The starting design is a 63-residue minibinder of three helices, set against a YdhG-like domain-containing protein from a Marinimicrobia bacterium. Its structures and every change in binding described here come from computation, with no measurement to confirm them.

Target: MNKRADYGNNADGWFAALDDSIAPVATELRSLIQKAAPDATECIKWGMPNYEKDGSICAIRTGKEFVALQFGPIGTSLEDSDGLLEGTGKAMRHVKIRSKTNLKKRLFTSWIKQAAKG

Starting binder: LEEEIAELLSLSEGEQQAVIATLDSLKAEKESGEKMSKQSEAQLKMLSVIIAVFFIVKAAQNQ

Backbone model:
Amino acid sequence: MNKRADYGNNADGWFAALDDSIAPVATELRSLIQKAAPDATECIKWGMPNYEKDGSICAIRTGKEFVALQFGPIGTSLEDSDGLLEGTGKAMRHVKIRSKTNLKKRLFTSWIKQAAKG
Amino acid sequence: LEEEIAELLSLSEGEQQAVIATLDSLKAEKESGEKMSKQSEAQLKMLSVIIAVFFIVKAAQNQ
């Protein structure tokens, strides 16, 4: 197994392997995260892209028909008056995006910026 | 695989629980009939092993 500079730090291959049905939404979410948290490091952990700056900010997870913006424990503290974040307990919250209309750019940018401050 | 287990052991409890919650979400999605991509299936298998070993190590450390 090659464990050089590509391992754990390069998500391009992960995104390139996505199903066409979700790849455009996932790519748009990737760009949104980079704009909201330009100092964040992108790396593959736990089988998915993770975004970190002095700790975890968020991650992108996918199923066949959705893209999820996922937050760890900070997700319980995000402003979510519309109840879009899913999850129980204190460990994780996520929002599943099944179409471009589900990608709430202003709201998600605000969540990502809040998570990046923590 | 060993590096991922070591990293998980080094994380805070909150971060460890977030990784565990990720596995729980993958299981729930599969059980509910959500379609799984090749990446999702690989992720489920990998995390199942990592987390199982993580708990074995934690149990051994508590003896």

Side chains from all three helices gather around the target's Trp46. The second helix crosses the target's strands near Arg61 and Gln70, the loop after it follows the target's Lys64 and Glu65, and the third helix reaches the target's Trp14.

What would you expect from G14V with L26D? Expect much weaker binding, by prediction. In the second helix, Gly14 grazes the target's Pro73 and Ala91, and Leu26 grazes its Arg61. The mutant finds no reliable pose. Valine may crowd a tight spot, or aspartate may suit the helix poorly, but the swaps cannot be judged separately.

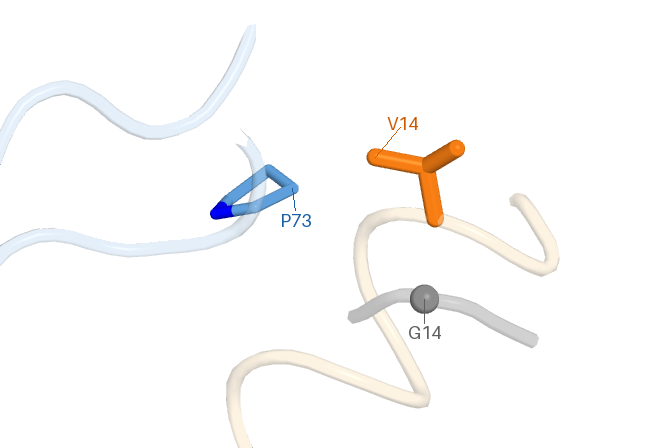
G14V beside the target's Pro73, with the old side chain gray, the new one orange and target residues blue. Only one of the repeated predictions is pictured each time, with dashes for its possible hydrogen bonds; the text counts only contacts that most of the models share.

True or false: E7W, Q17I and E34M together beat the starting design? False, they are predicted to fall far behind, with no dependable placement. Glu7 in the first helix had a salt bridge to the target's Lys45, loop residue Glu34 had one to its Arg98, and Gln17 only brushed its Ala91. Trading these polar groups for greasy ones may sacrifice useful charge pairing.

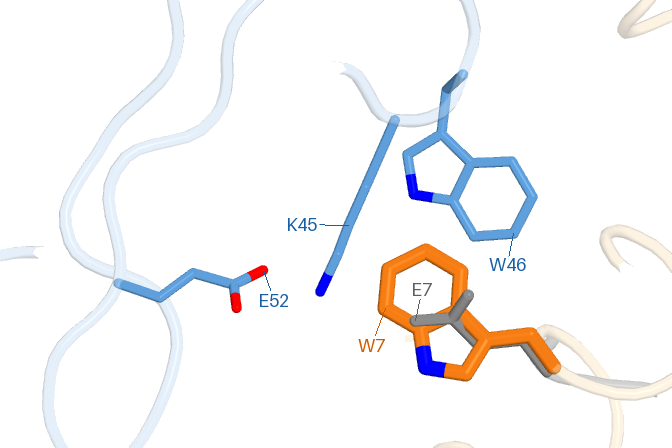
E7W near the target's Lys45, Trp46 and Glu52.

How does S25Q with E29Y compare with the starting design? Its predicted affinity is a close match. In the second helix, Tyr29 gives up glutamate's salt bridges to the target's Arg61 and Lys96, but keeps contact with Phe66 and hydrogen-bonds to the Lys64 backbone. Gln25 reaches further than serine, hydrogen-bonding to the target's His94. Gains and losses plausibly cancel.

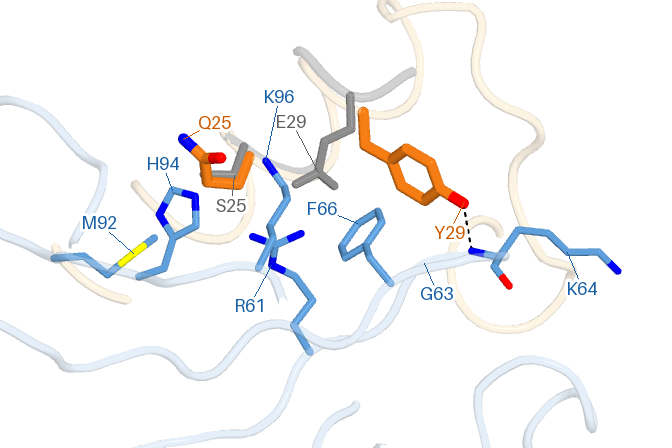
E29Y and S25Q among target residues including Arg61, Lys64, Phe66, His94 and Lys96.

Which binds more strongly, the starting design or a mutant with M36Y, Q39M and L47M? The starting design, the prediction says. In the third helix, Met39 nestles against the target's Trp14, Ala17 and Leu18, but cannot make glutamine's hydrogen bond to the Trp14 backbone, a possible cost. Tyr36 loses methionine's faint touch on the target's Lys64, while Met47 rests on its Trp46 as leucine did.

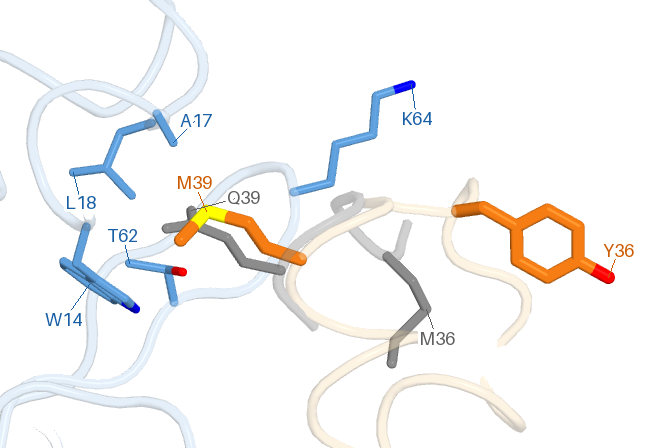
Q39M and M36Y with the target's Trp14, Ala17, Leu18, Thr62 and Lys64.

Would E7R with K35P strengthen the grip? Yes, predicted binding improves, and this becomes the best design so far. Arg7 stays against the target's Trp46 but loses the bridge to Lys45. Pro35 loses the bridge to the target's Glu65 while keeping the backbone hydrogen bond with Lys64. Arginine suits aromatic faces and proline can stiffen a loop, so either might explain a gain that comes despite the lost charge pairs.

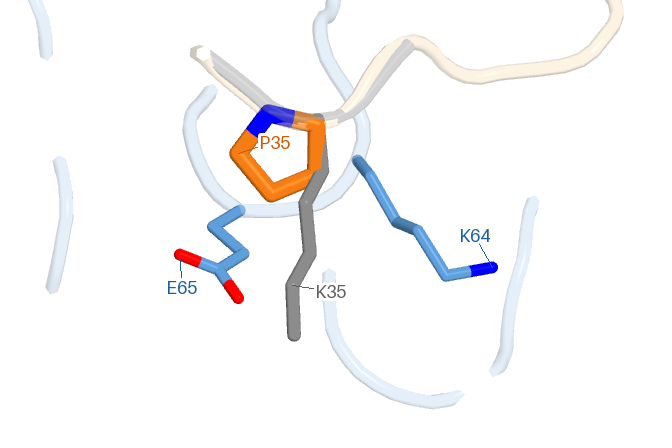
K35P beside the target's Lys64 and Glu65.

Is A18N with P35K worth pursuing? Not for binding, which is predicted to stay level with the best design so far. Asn18 in the second helix leans on the target's Gly72 and Met92, where alanine made only glancing contact. Lys35 keeps the backbone bond with the target's Lys64. Proline may therefore be dispensable, unless Asn18 is compensating, but the design keeps Ala18 and Pro35.

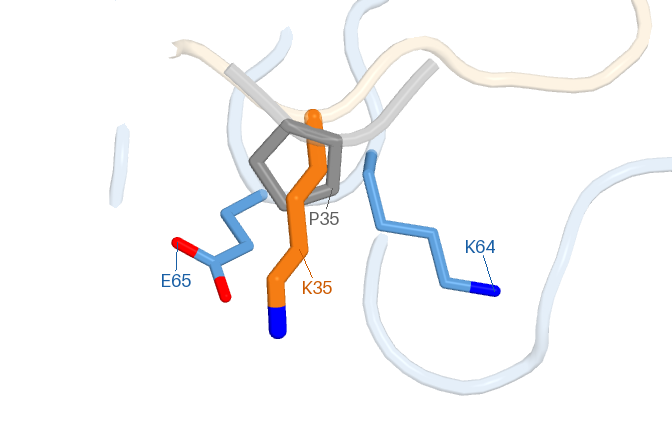
P35K next to the target's Lys64 and Glu65.

What should we expect from T22F with Q43V? A large drop in predicted binding. Thr22 hydrogen-bonded to the target's Gln70, and Gln43 to the backbone of its Trp46. Phe22 now lies against the target's Met48, Arg61 and Met92, and Val43 against Trp46 and Gly47, but neither side chain can hydrogen-bond. Greasy contact seems a poor substitute for at least one of these polar anchors.

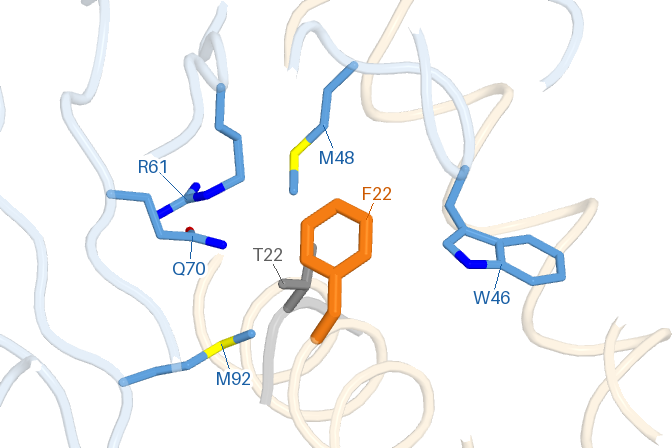
T22F among the target's Trp46, Met48, Arg61, Gln70 and Met92.

True or false: E4M outperforms the best design so far? False, the two are predicted to tie, and Glu4 stays. Methionine settles against the target's Tyr7 and Trp46, whereas glutamate just skimmed Trp46. Extra hydrophobic contact near the start of the first helix apparently buys little.

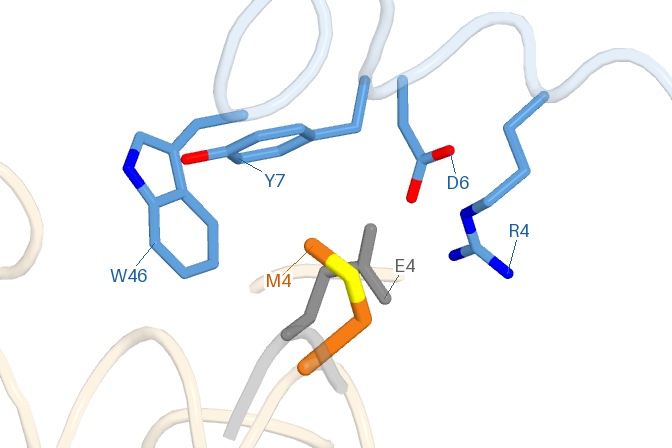
E4M near the target's Arg4, Asp6, Tyr7 and Trp46.

How does a mutant with L1S, S25N and K27I compare? It comes out ahead in predicted affinity, and all three swaps carry forward. The contacts do little to explain this. Ser1 newly brushes the target's Arg4, Asn25 skims its Arg61, Met92 and His94 just as serine did, and position 27 stays clear of the target. The binder's Leu26 does now rest on the target's Arg61.

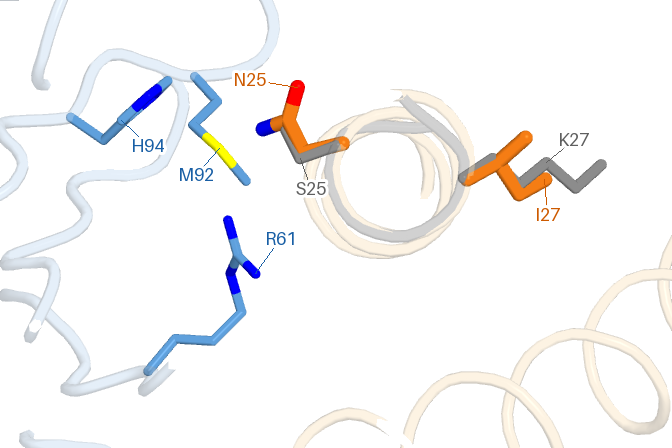
S25N and K27I, with the target's Arg61, Met92 and His94.

Which ranks higher, the best design so far or a mutant with R7W, E34Q and Q39N? The existing design, by a wide predicted margin, and the mutant has no trustworthy pose. Arg7 had been hydrogen-bonding to the target's Tyr7, Glu34 pairing with its Arg98, and Gln39 bonding to its Ala17 backbone. A bulky ring, a lost charge or a shorter amide could each be responsible.

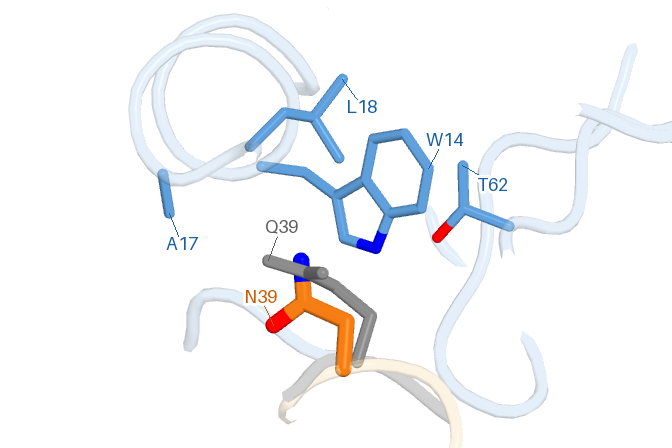
Q39N laid onto the earlier design's pose, near the target's Trp14, Ala17, Leu18 and Thr62.

Would F54Y tighten the hold? No, predicted binding stays about where it was, and Phe54 remains. Neither ring makes lasting contact with the target from this part of the third helix, so the added hydroxyl presumably has no partner there.

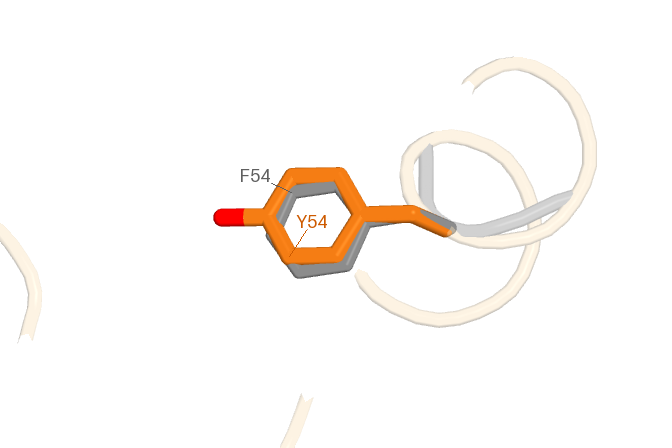
F54Y, with no target residue close enough to draw.

Is the combination of E29D, S37Y and K38W worth pursuing? No, it is predicted to bind far worse, and no convincing pose emerges. Glu29 bridged to the target's Arg61 and Lys96, a reach that aspartate may lack. Little Ser37 hydrogen-bonded to the target's Thr62 and tucked against Gly63, where tyrosine might not fit. Lys38 hardly met the target's Ala17. Any of the swaps could contribute.

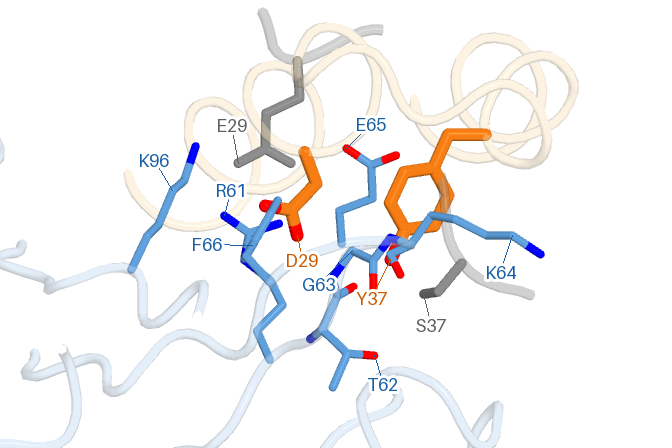
E29D and S37Y laid onto the earlier design's pose, near the target's Arg61, Thr62, Gly63 and Lys96.

What would you expect from E4N? Stronger binding is predicted, making this the best design so far. Glu4 had by now paired with the target's Arg4, but also sat near its negatively charged Asp6. Asn4 hydrogen-bonds to Asp6 and touches Trp46, while the binder's Glu3 takes over the bridge to Arg4. Methionine also removed the charge, in an earlier design, without benefit, so the new hydrogen bond is a likelier explanation than neutrality alone.

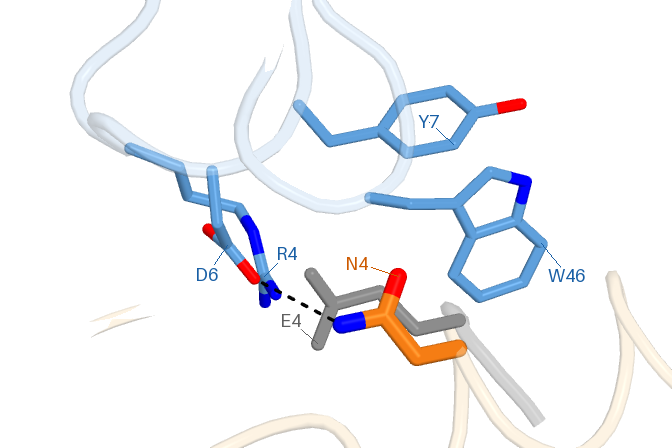
E4N with the target's Arg4, Asp6, Tyr7 and Trp46.

True or false: E34D does better still? False, the prediction is a tie, and Glu34 stays. Aspartate keeps the salt bridge to the target's Arg98, the contact with Phe66 and the uneasy closeness to Glu65. Either acid seems to serve in this loop.

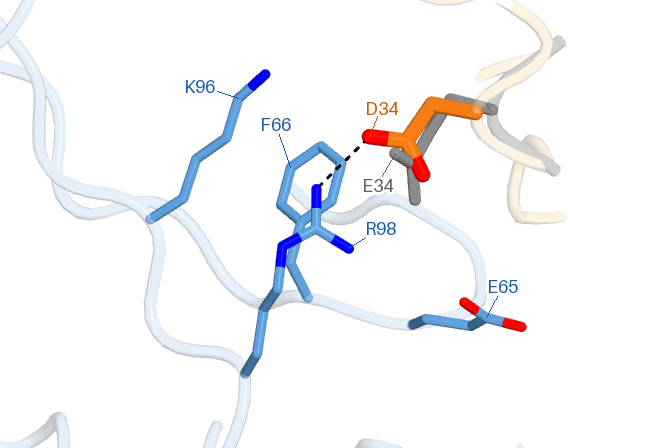
E34D among the target's Glu65, Phe66, Lys96 and Arg98.

How does I50T compare with the best design so far? Predicted affinity is about equal, and Ile50 is kept. Isoleucine presses on the target's Trp46 from the third helix, while the smaller threonine scarcely reaches it. This contact appears to be a minor one.

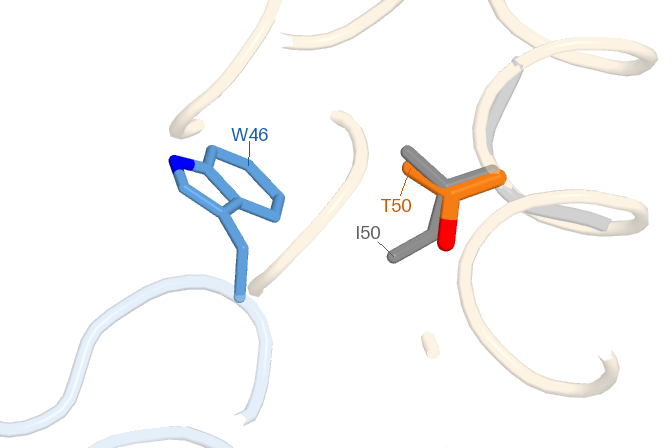
I50T beside the target's Trp46.

Which binds more strongly, the best design so far or R7Y with E34R? The existing design is predicted to be far stronger. Tyr7 keeps arginine's contacts with the target's Tyr7 and Trp46 and adds a hydrogen bond to Lys45. Arg34 pairs with the target's Glu65 but faces the like charge of Arg98. The binder's Pro35 loses its backbone bond with the target's Lys64, and Glu29 its bridge to Lys96. Charge reversal may dislodge the loop, though every mutant lacking an acid at position 34 also has an aromatic at 7, so the two effects stay entangled.

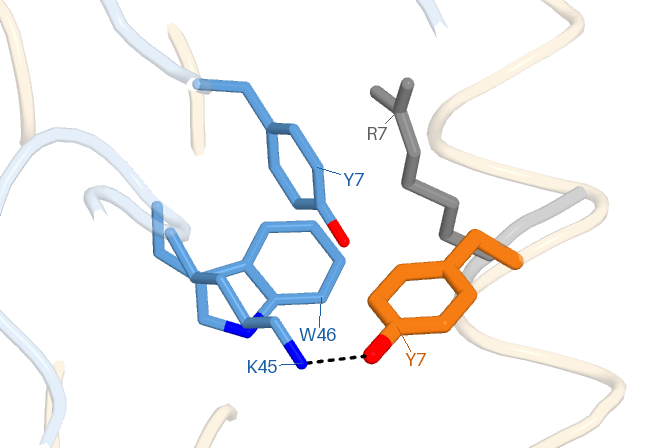
R7Y near the target's Tyr7, Lys45 and Trp46.

The best design overall carries L1S, E4N, E7R, S25N, K27I and K35P. It has a confidently modelled interface and is predicted to bind far better than the start.

Final binder: SEENIARLLSLSEGEQQAVIATLDNLIAEKESGEPMSKQSEAQLKMLSVIIAVFFIVKAAQNQ

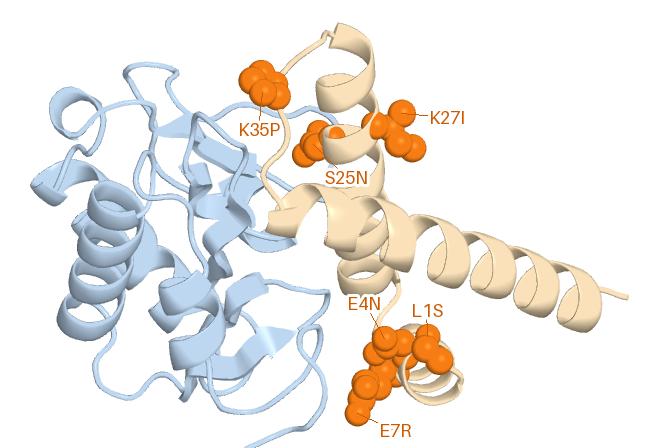
The final complex, with the target pale blue, the binder pale orange and side chains that differ from the start as orange spheres.

The predictions favor a binder that surrounds the target's Trp46 with hydrophobic side chains (Leu8, Val19, Met46 and Leu47) alongside Arg7, with some freedom at position 50. The clearest single gain is a neutral hydrogen-bonding amide at position 4, facing the target's Asp6.

Elsewhere they favor keeping polar partners: Thr22 for the target's Gln70, Gln43 for its Trp46 backbone, Gln39 near its Trp14 and Ala17, and a small Ser37 against its Thr62. Either acid fits at position 34, opposite the target's Arg98. Glu29 suits the target's Arg61 and Lys96, though tyrosine is tolerated alongside Gln25.

The predictions argue against combining an aromatic at position 7 with loss of the acid at 34, and against trading polar anchors for greasy contact. Those warnings come from swaps made in groups, so they apply more firmly to the combinations than to any one residue.